Scientist: Our nanobody covers a largely helical surface and the C-terminal tail of its target, an antitoxin Xre/MbcA/ParS-like toxin-binding domain-containing protein from Marinobacter.

The target sequence is MQTKITTDGKNLFVPIPAVIVSQAGFEAGQLVELTVSEGAICLNEAPEDLRDSDLERLVALVHSEALELFEGDARAKYRWLSLPQESLGGRKPSEMLGSEEGIDAVRLLICRLEHGSVP

The starting nanobody is QVQLVESGGGLVQAGGSLRLSCAASGFTFSNYFMWWYRQAPGKEREWVAAISTSGSSTWYADSVKGRFTISRDNAKNTVYLQMNSLKPEDTAVYYCNVKLSRRSGRGGNYWGQGTQVTVSA

A model of the two together, with the target as the first chain:
Amino acid sequence: MQTKITTDGKNLFVPIPAVIVSQAGFEAGQLVELTVSEGAICLNEAPEDLRDSDLERLVALVHSEALELFEGDARAKYRWLSLPQESLGGRKPSEMLGSEEGIDAVRLLICRLEHGSVP
Amino acid sequence: QVQLVESGGGLVQAGGSLRLSCAASGFTFSNYFMWWYRQAPGKEREWVAAISTSGSSTWYADSVKGRFTISRDNAKNTVYLQMNSLKPEDTAVYYCNVKLSRRSGRGGNYWGQGTQVTVSA
Repeated sequence: MQTKITTDGKNLFVPIPAVIVSQAGFEAGQLVELTVSEGAICLNEAPEDLRDSDLERLVALVHSEALELFEGDARAKYRWLSLPQESLGGRKPSEMLGSEEGIDAVRLLICRLEHGSVP
Repeated sequence: QVQLVESGGGLVQAGGSLRLSCAASGFTFSNYFMWWYRQAPGKEREWVAAISTSGSSTWYADSVKGRFTISRDNAKNTVYLQMNSLKPEDTAVYYCNVKLSRRSGRGGNYWGQGTQVTVSA
């Protein structure tokens, strides 16, 4: 797949197709670290100590734990986050990540699916 | 290395109270839910209570609701279980537990050594 470096006159932007982001195991809104190596721009998961807020940190944990639940299959993770879940009252996990309470509910569900011996 | 150390168990008469503590180290305590389980002689280990990272959400097994309270102090890396109105059927070894992401390099479930709680009739 191809993309372009674009500009608004001050800044440069690279739209990354959602399928590429998901295949790399990332999500929209995720904090990443940029590095340059031999003419390549690399995106890596941001170190924990560079994150800006507790909510962003907790959302990153949801994505990490959900990715582990699907054994590294980012497409399966993204699909699951976008599907209504009966145990969440028919809500999508992705819609619940705007509050600590919603994040807690999603993380508990992931724990239930991963470990089995939880409520 | 992950370490969980329970304390506060003992012998108490039915209707009494105990407070269990679990001191945690070797992981970022404030990132993870904490869990209490118990195991009576000859029975499988059973879940008792859970608490979210900040303590804003708590969950209890039906057998302990209204009698037990889970809490945490993230400044002290400690989780607590306040047990009131104790019954002989609460007699068990109580374990604290943390479930870590395998991507952190720590893997799965970690357990403390347990603390014995005995409730006499």

Colleague: Every structure and binding outcome here is computed, not measured. Numbering runs sequentially along each chain, without an antibody scheme.

Scientist: Is the variant with S54->L in CDR2, plus K99->L and R103->I in CDR3, a stronger binder than the start?

Colleague: Yes, it is predicted to be stronger and becomes the running best. L54 trades a hydrogen bond to target E100 for packing against D54, L58 and E100. L99 keeps target H115 but loses V118, and I103 settles against S64. Added nonpolar contact may outweigh the lost hydrogen bonds, though no single substitution can take the credit.

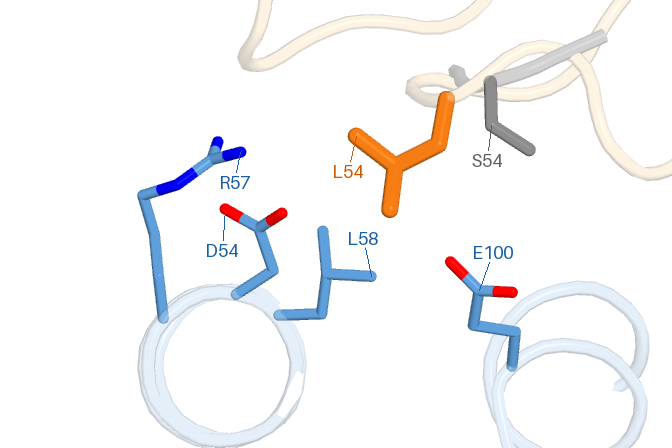
S54->L near target D54, R57, L58 and E100, with the old side chain gray, the new one orange and target residues blue. Each close-up shows one of several predicted models, with close polar atoms joined by dashes; the text counts only contacts that most of the models share.

Scientist: Would skipping N31->F and Y32->W in CDR1, with S57->N in CDR2, mean missing a better binder?

Colleague: No, predicted binding declines. F31 lies against target R57 but cannot make asparagine's side-chain hydrogen bond. N57 still bonds to target D104 and W32 reaches E27, but the pose shifts, costing further polar contacts with target R57, R107 and E71.

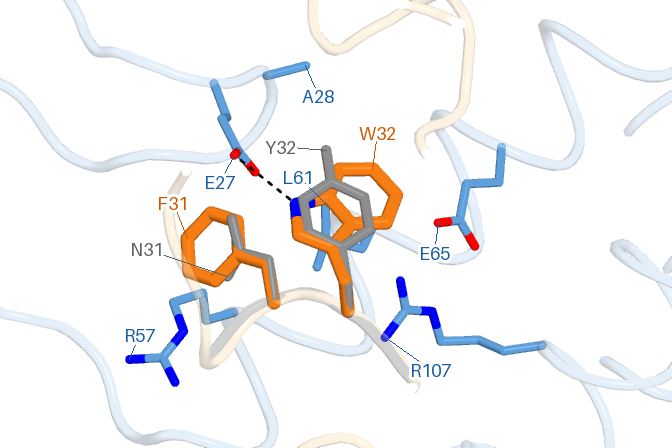
N31->F and Y32->W near target E27, R57, L61 and R107, with the old binder laid onto the new pose.

Scientist: If the binder carried F33->N in CDR1, with L54->Q and S56->N in CDR2, would binding get stronger?

Colleague: No, it is expected to weaken sharply, and no reliable pose emerges. In the running best, F33 rests on target D104, R107 and L108, and L54 on L58. Polar amides may be poor replacements for that packing.

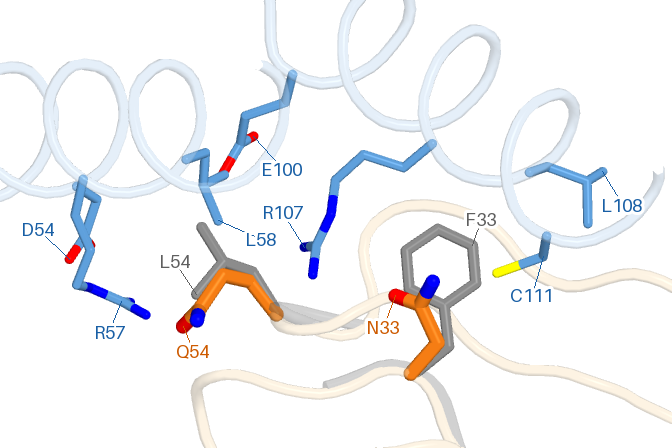
F33->N and L54->Q laid onto the earlier pose, near target D54, L58, R107 and L108.

Scientist: Is L54->M with L99->A and I103->T an upgrade or a downgrade?

Colleague: A sideways move in the predictions, so the running best stays. M54 retains only target D54, A99 still meets H115, and T103 just grazes S64. The thinner contacts don't explain the tie, but these three aliphatic side chains are evidently replaceable.

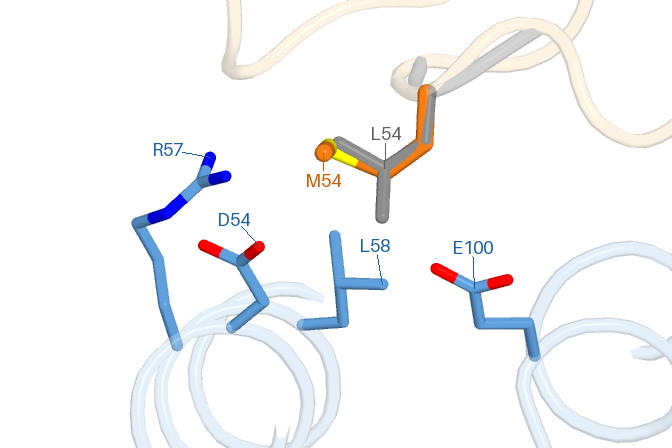
L54->M near target D54, R57, L58 and E100.

Scientist: Tell me whether F33->H, with S52->R and S56->Y in CDR2, gains or loses affinity.

Colleague: It loses a great deal of predicted affinity and cannot be placed with confidence. Both serines hydrogen-bond to target D104 in the running best. Bulky replacements might crowd that spot, while histidine makes binder position 33 more polar.

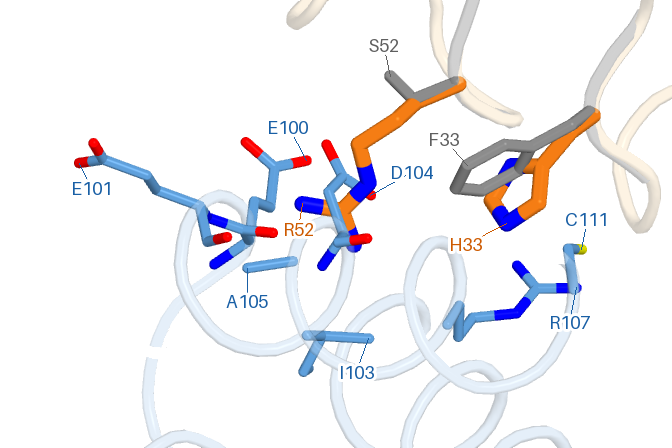
F33->H and S52->R laid onto the earlier pose, near target E100, D104 and R107.

Scientist: With S30->I and F33->L in CDR1 and T53->A in CDR2, would the binder hold on more firmly?

Colleague: No, about as firmly in the model, so none is kept. I30 adds packing on target R57, L33 keeps R107 and L108 but loses D104, and A53 gives up a hydrogen bond to R107. Gains and losses may cancel.

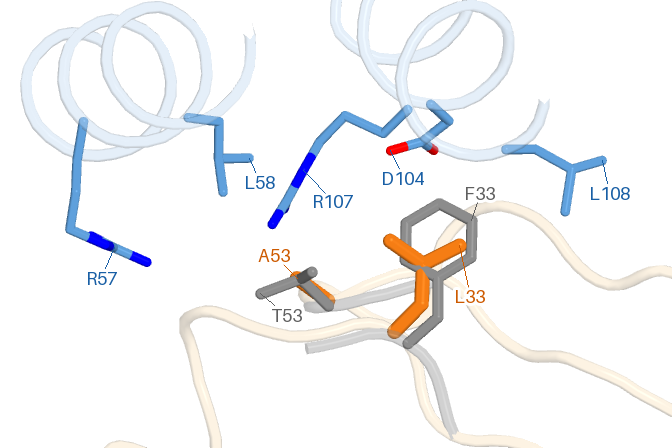
F33->L and T53->A near target L58, D104, R107 and L108.

Scientist: Is the L54->Y, S56->R, L99->Y variant stronger than the running best?

Colleague: Yes, stronger as computed, and all three carry forward. Y54 packs against target L50 and L58 and hydrogen-bonds to R57, using both ring and hydroxyl. R56 exchanges a hydrogen bond to target D104 for a salt bridge with E101, plausibly suiting this acidic patch. Y99 stays on target H115.

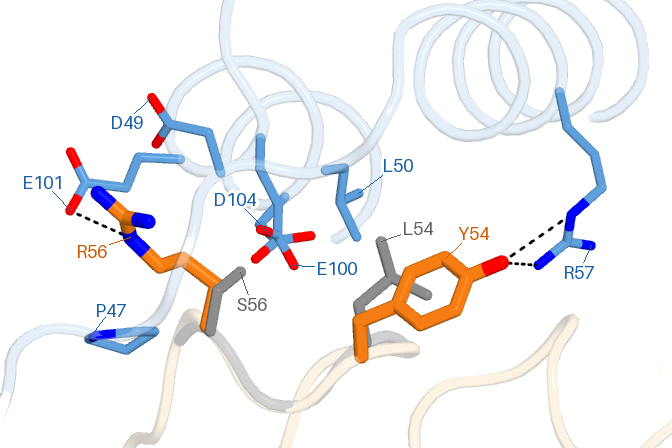
L54->Y and S56->R near target L50, R57, E100 and E101, with the old binder laid onto the new pose.

Scientist: Would passing over S52->N and S57->R, with R106->P in CDR3, mean missing a better binder?

Colleague: Yes, it is predicted to bind better and becomes the running best. N52 hydrogen-bonds to target E100 as well as D104. Binder R57 turns a hydrogen bond with D104 into a salt bridge and also lies against E101. Better pairing with these acids is a likely reason. Binder position 106 has no lasting contact before or after.

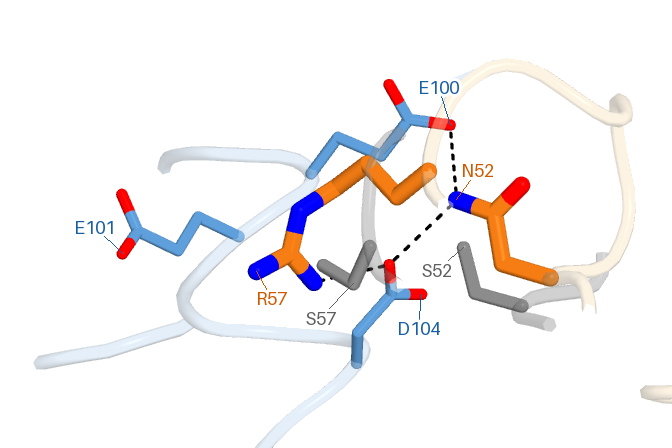
S57->R and S52->N near target E100, E101 and D104.

Scientist: If the binder carried R57->F, with Y99->G and S101->V in CDR3, would binding strengthen?

Colleague: No, modelled binding falls steeply. F57 touches target E100 and E101 but cannot form the D104 salt bridge. Y99, which in the running best covers target C111, H115 and V118, gives way to a glycine that hardly reaches them. V101 adds packing on target E65 and E68, apparently too little to compensate.

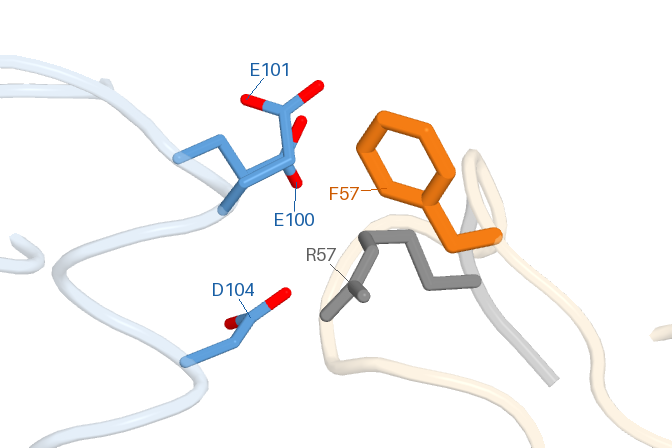
R57->F near target E100, E101 and D104.

Scientist: Is F33->S, with R56->Y and W59->R in CDR2, an upgrade or a downgrade?

Colleague: A large predicted downgrade, with no dependable pose. The running best has F33 on target D104 and L108, and R56 now paired with E100 and bonded to the E48 backbone. Losing both the ring and that charge could explain it. W59 only brushes the target.

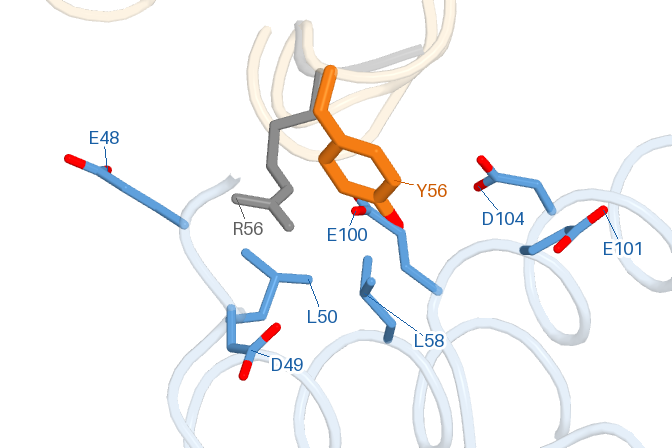
R56->Y laid onto the earlier pose, near target E48, L50, E100 and E101.

Scientist: Does F33->Y with R57->N and, in CDR1, W35->F gain or lose affinity?

Colleague: It loses heavily in the predictions. Y33 adds a hydrogen bond to target D104, but the smaller F35 loses L108 while keeping V118 and P119. N57 offers D104 a hydrogen bond in place of a salt bridge. Either loss could outweigh the gain.

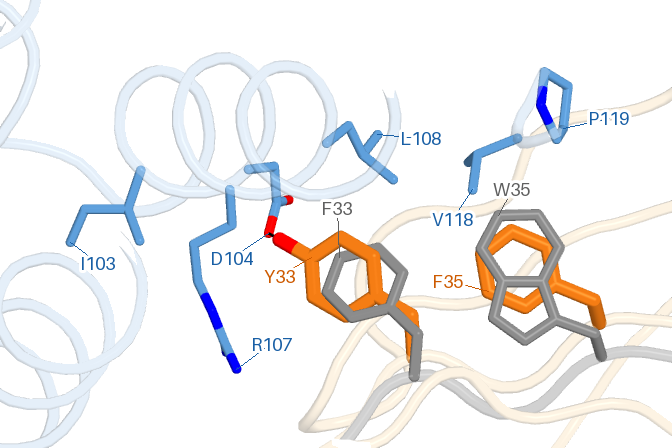
F33->Y and W35->F near target D104, L108, V118 and P119.

Scientist: Would F33->I, S101->L and I103->V give a firmer hold?

Colleague: No, the computed hold is much looser. I33 keeps target L108 but loses D104, V103 loses S64 but bonds through its backbone to E68, and L101 packs on E65 and E68. Leucine beside two acids may be unfavorable, but these contacts don't fully explain so large a drop.

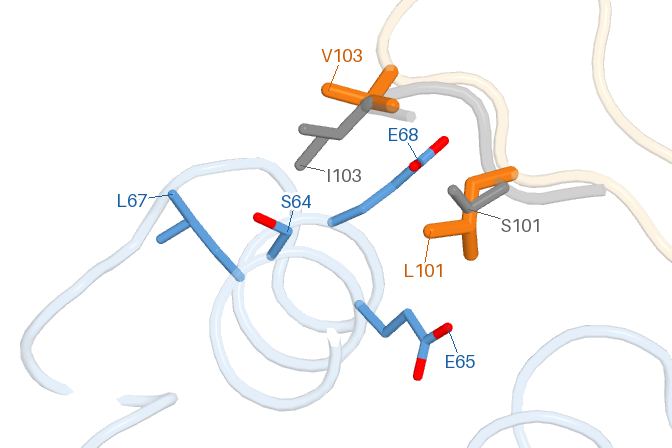
I103->V and S101->L near target S64, E65 and E68.

Scientist: Is Y32->F, with L100->F and S104->P in CDR3, stronger than the running best?

Colleague: No, it is predicted to be weaker. These positions make little or no contact before or after, yet binder R102 loses its salt bridge to target E71 and its backbone bond to E68. An altered CDR3 shape could be responsible.

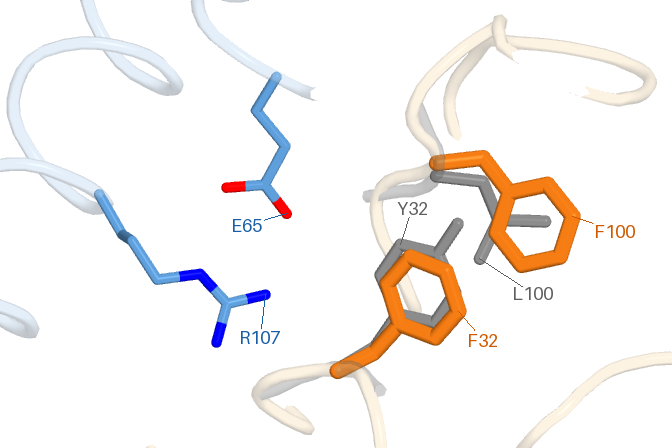
L100->F and Y32->F near target E65 and R107.

Scientist: Would leaving out N31->M, Y99->D and I103->L mean missing a better binder?

Colleague: No, expected binding declines sharply. M31 packs on target R57, but binder positions 30 and 31 both lose their hydrogen bonds to it. D99 bonds to target H115 yet abandons C111 and V118, a nonpolar patch that probably suits a carboxylate poorly. L103 trades target E68 for L67.

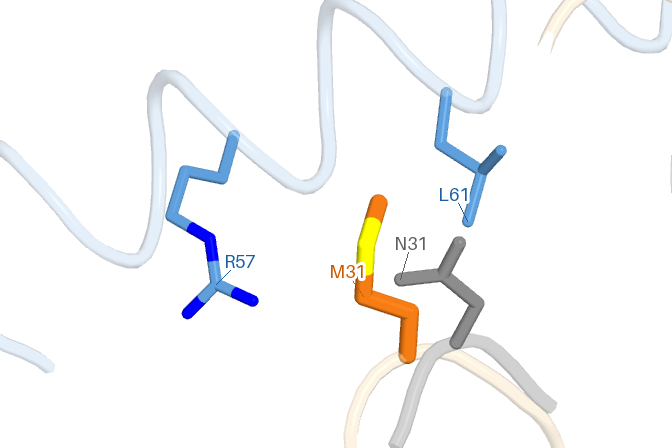
N31->M near target R57 and L61.

Scientist: If the binder carried Y54->V, R57->K and I103->V, would binding get stronger?

Colleague: No, it is modelled as far weaker. V54 loses tyrosine's packing and its hydrogen bonds to target D54 and R57, while V103 only skims E68. K57 keeps the positive charge but scarcely reaches target D104, suggesting that arginine's shape matters too.

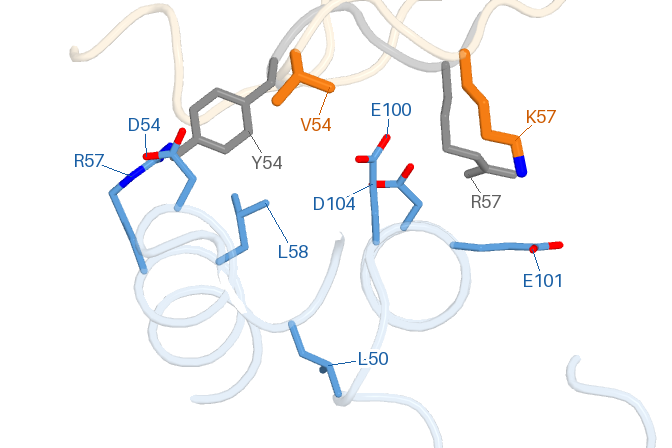
Y54->V and R57->K near target L50, D54, R57 and D104.

Scientist: Is S30->R with Y99->I and S101->R an upgrade or a downgrade?

Colleague: A downgrade, by prediction. R30 replaces hydrogen bonds to target R57 with a nearby positive charge that likely repels it. I99 keeps target C111 and H115 but loses V118. R101 lies against target E65, E68 and C111 without forming a salt bridge.

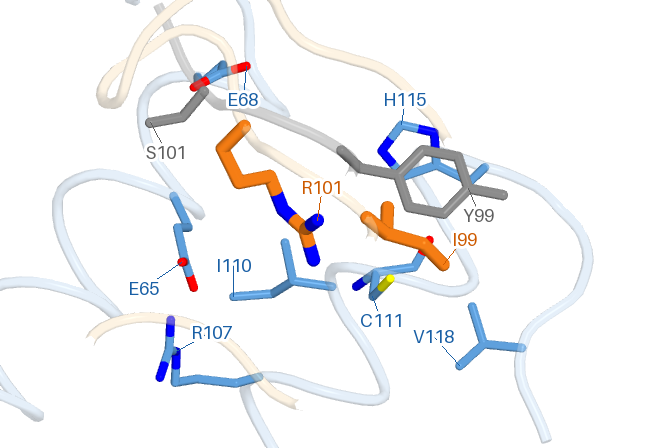
Y99->I and S101->R near target E65, E68, C111, H115 and V118.

Scientist: Which design comes out best overall?

Colleague: The one carrying S52->N, S54->Y, S56->R, S57->R, K99->Y, R103->I and R106->P. It has a confidently modelled interface and is predicted to bind far better than the start.

Its sequence is QVQLVESGGGLVQAGGSLRLSCAASGFTFSNYFMWWYRQAPGKEREWVAAINTYGRRTWYADSVKGRFTISRDNAKNTVYLQMNSLKPEDTAVYYCNVYLSRISGPGGNYWGQGTQVTVSA

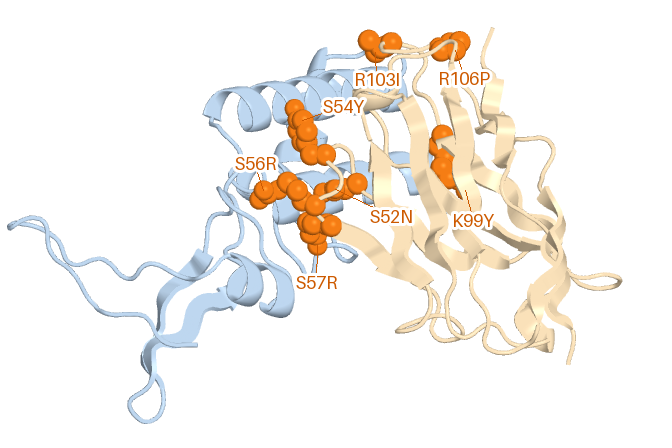
The final complex, with the target pale blue, the binder pale orange and side chains that differ from the start as orange spheres.

Scientist: So what does this target want from a binder?

Colleague: The predictions favor arginines at binder positions 56 and 57, with asparagine at 52, facing the target's acidic E100, E101 and D104. They favor tyrosine at 54 for target L50, D54, R57 and L58, and at 99 for C111, H115 and V118. Binder F33 and W35 cover target L108, and W35, with framework Y37 and W47, meets P119. Small polar S30 and N31 bond to target R57, while binder R102 pairs with E71 and E114 and I103 rests on S64 and E68.

They disfavor small or polar replacements at binder position 33, where only the leucine variant holds level, along with positive charge at 30, glycine or aspartate at 99, larger residues at 101, and giving up either CDR2 arginine. Every substitution comes in a group, so these preferences remain inferences.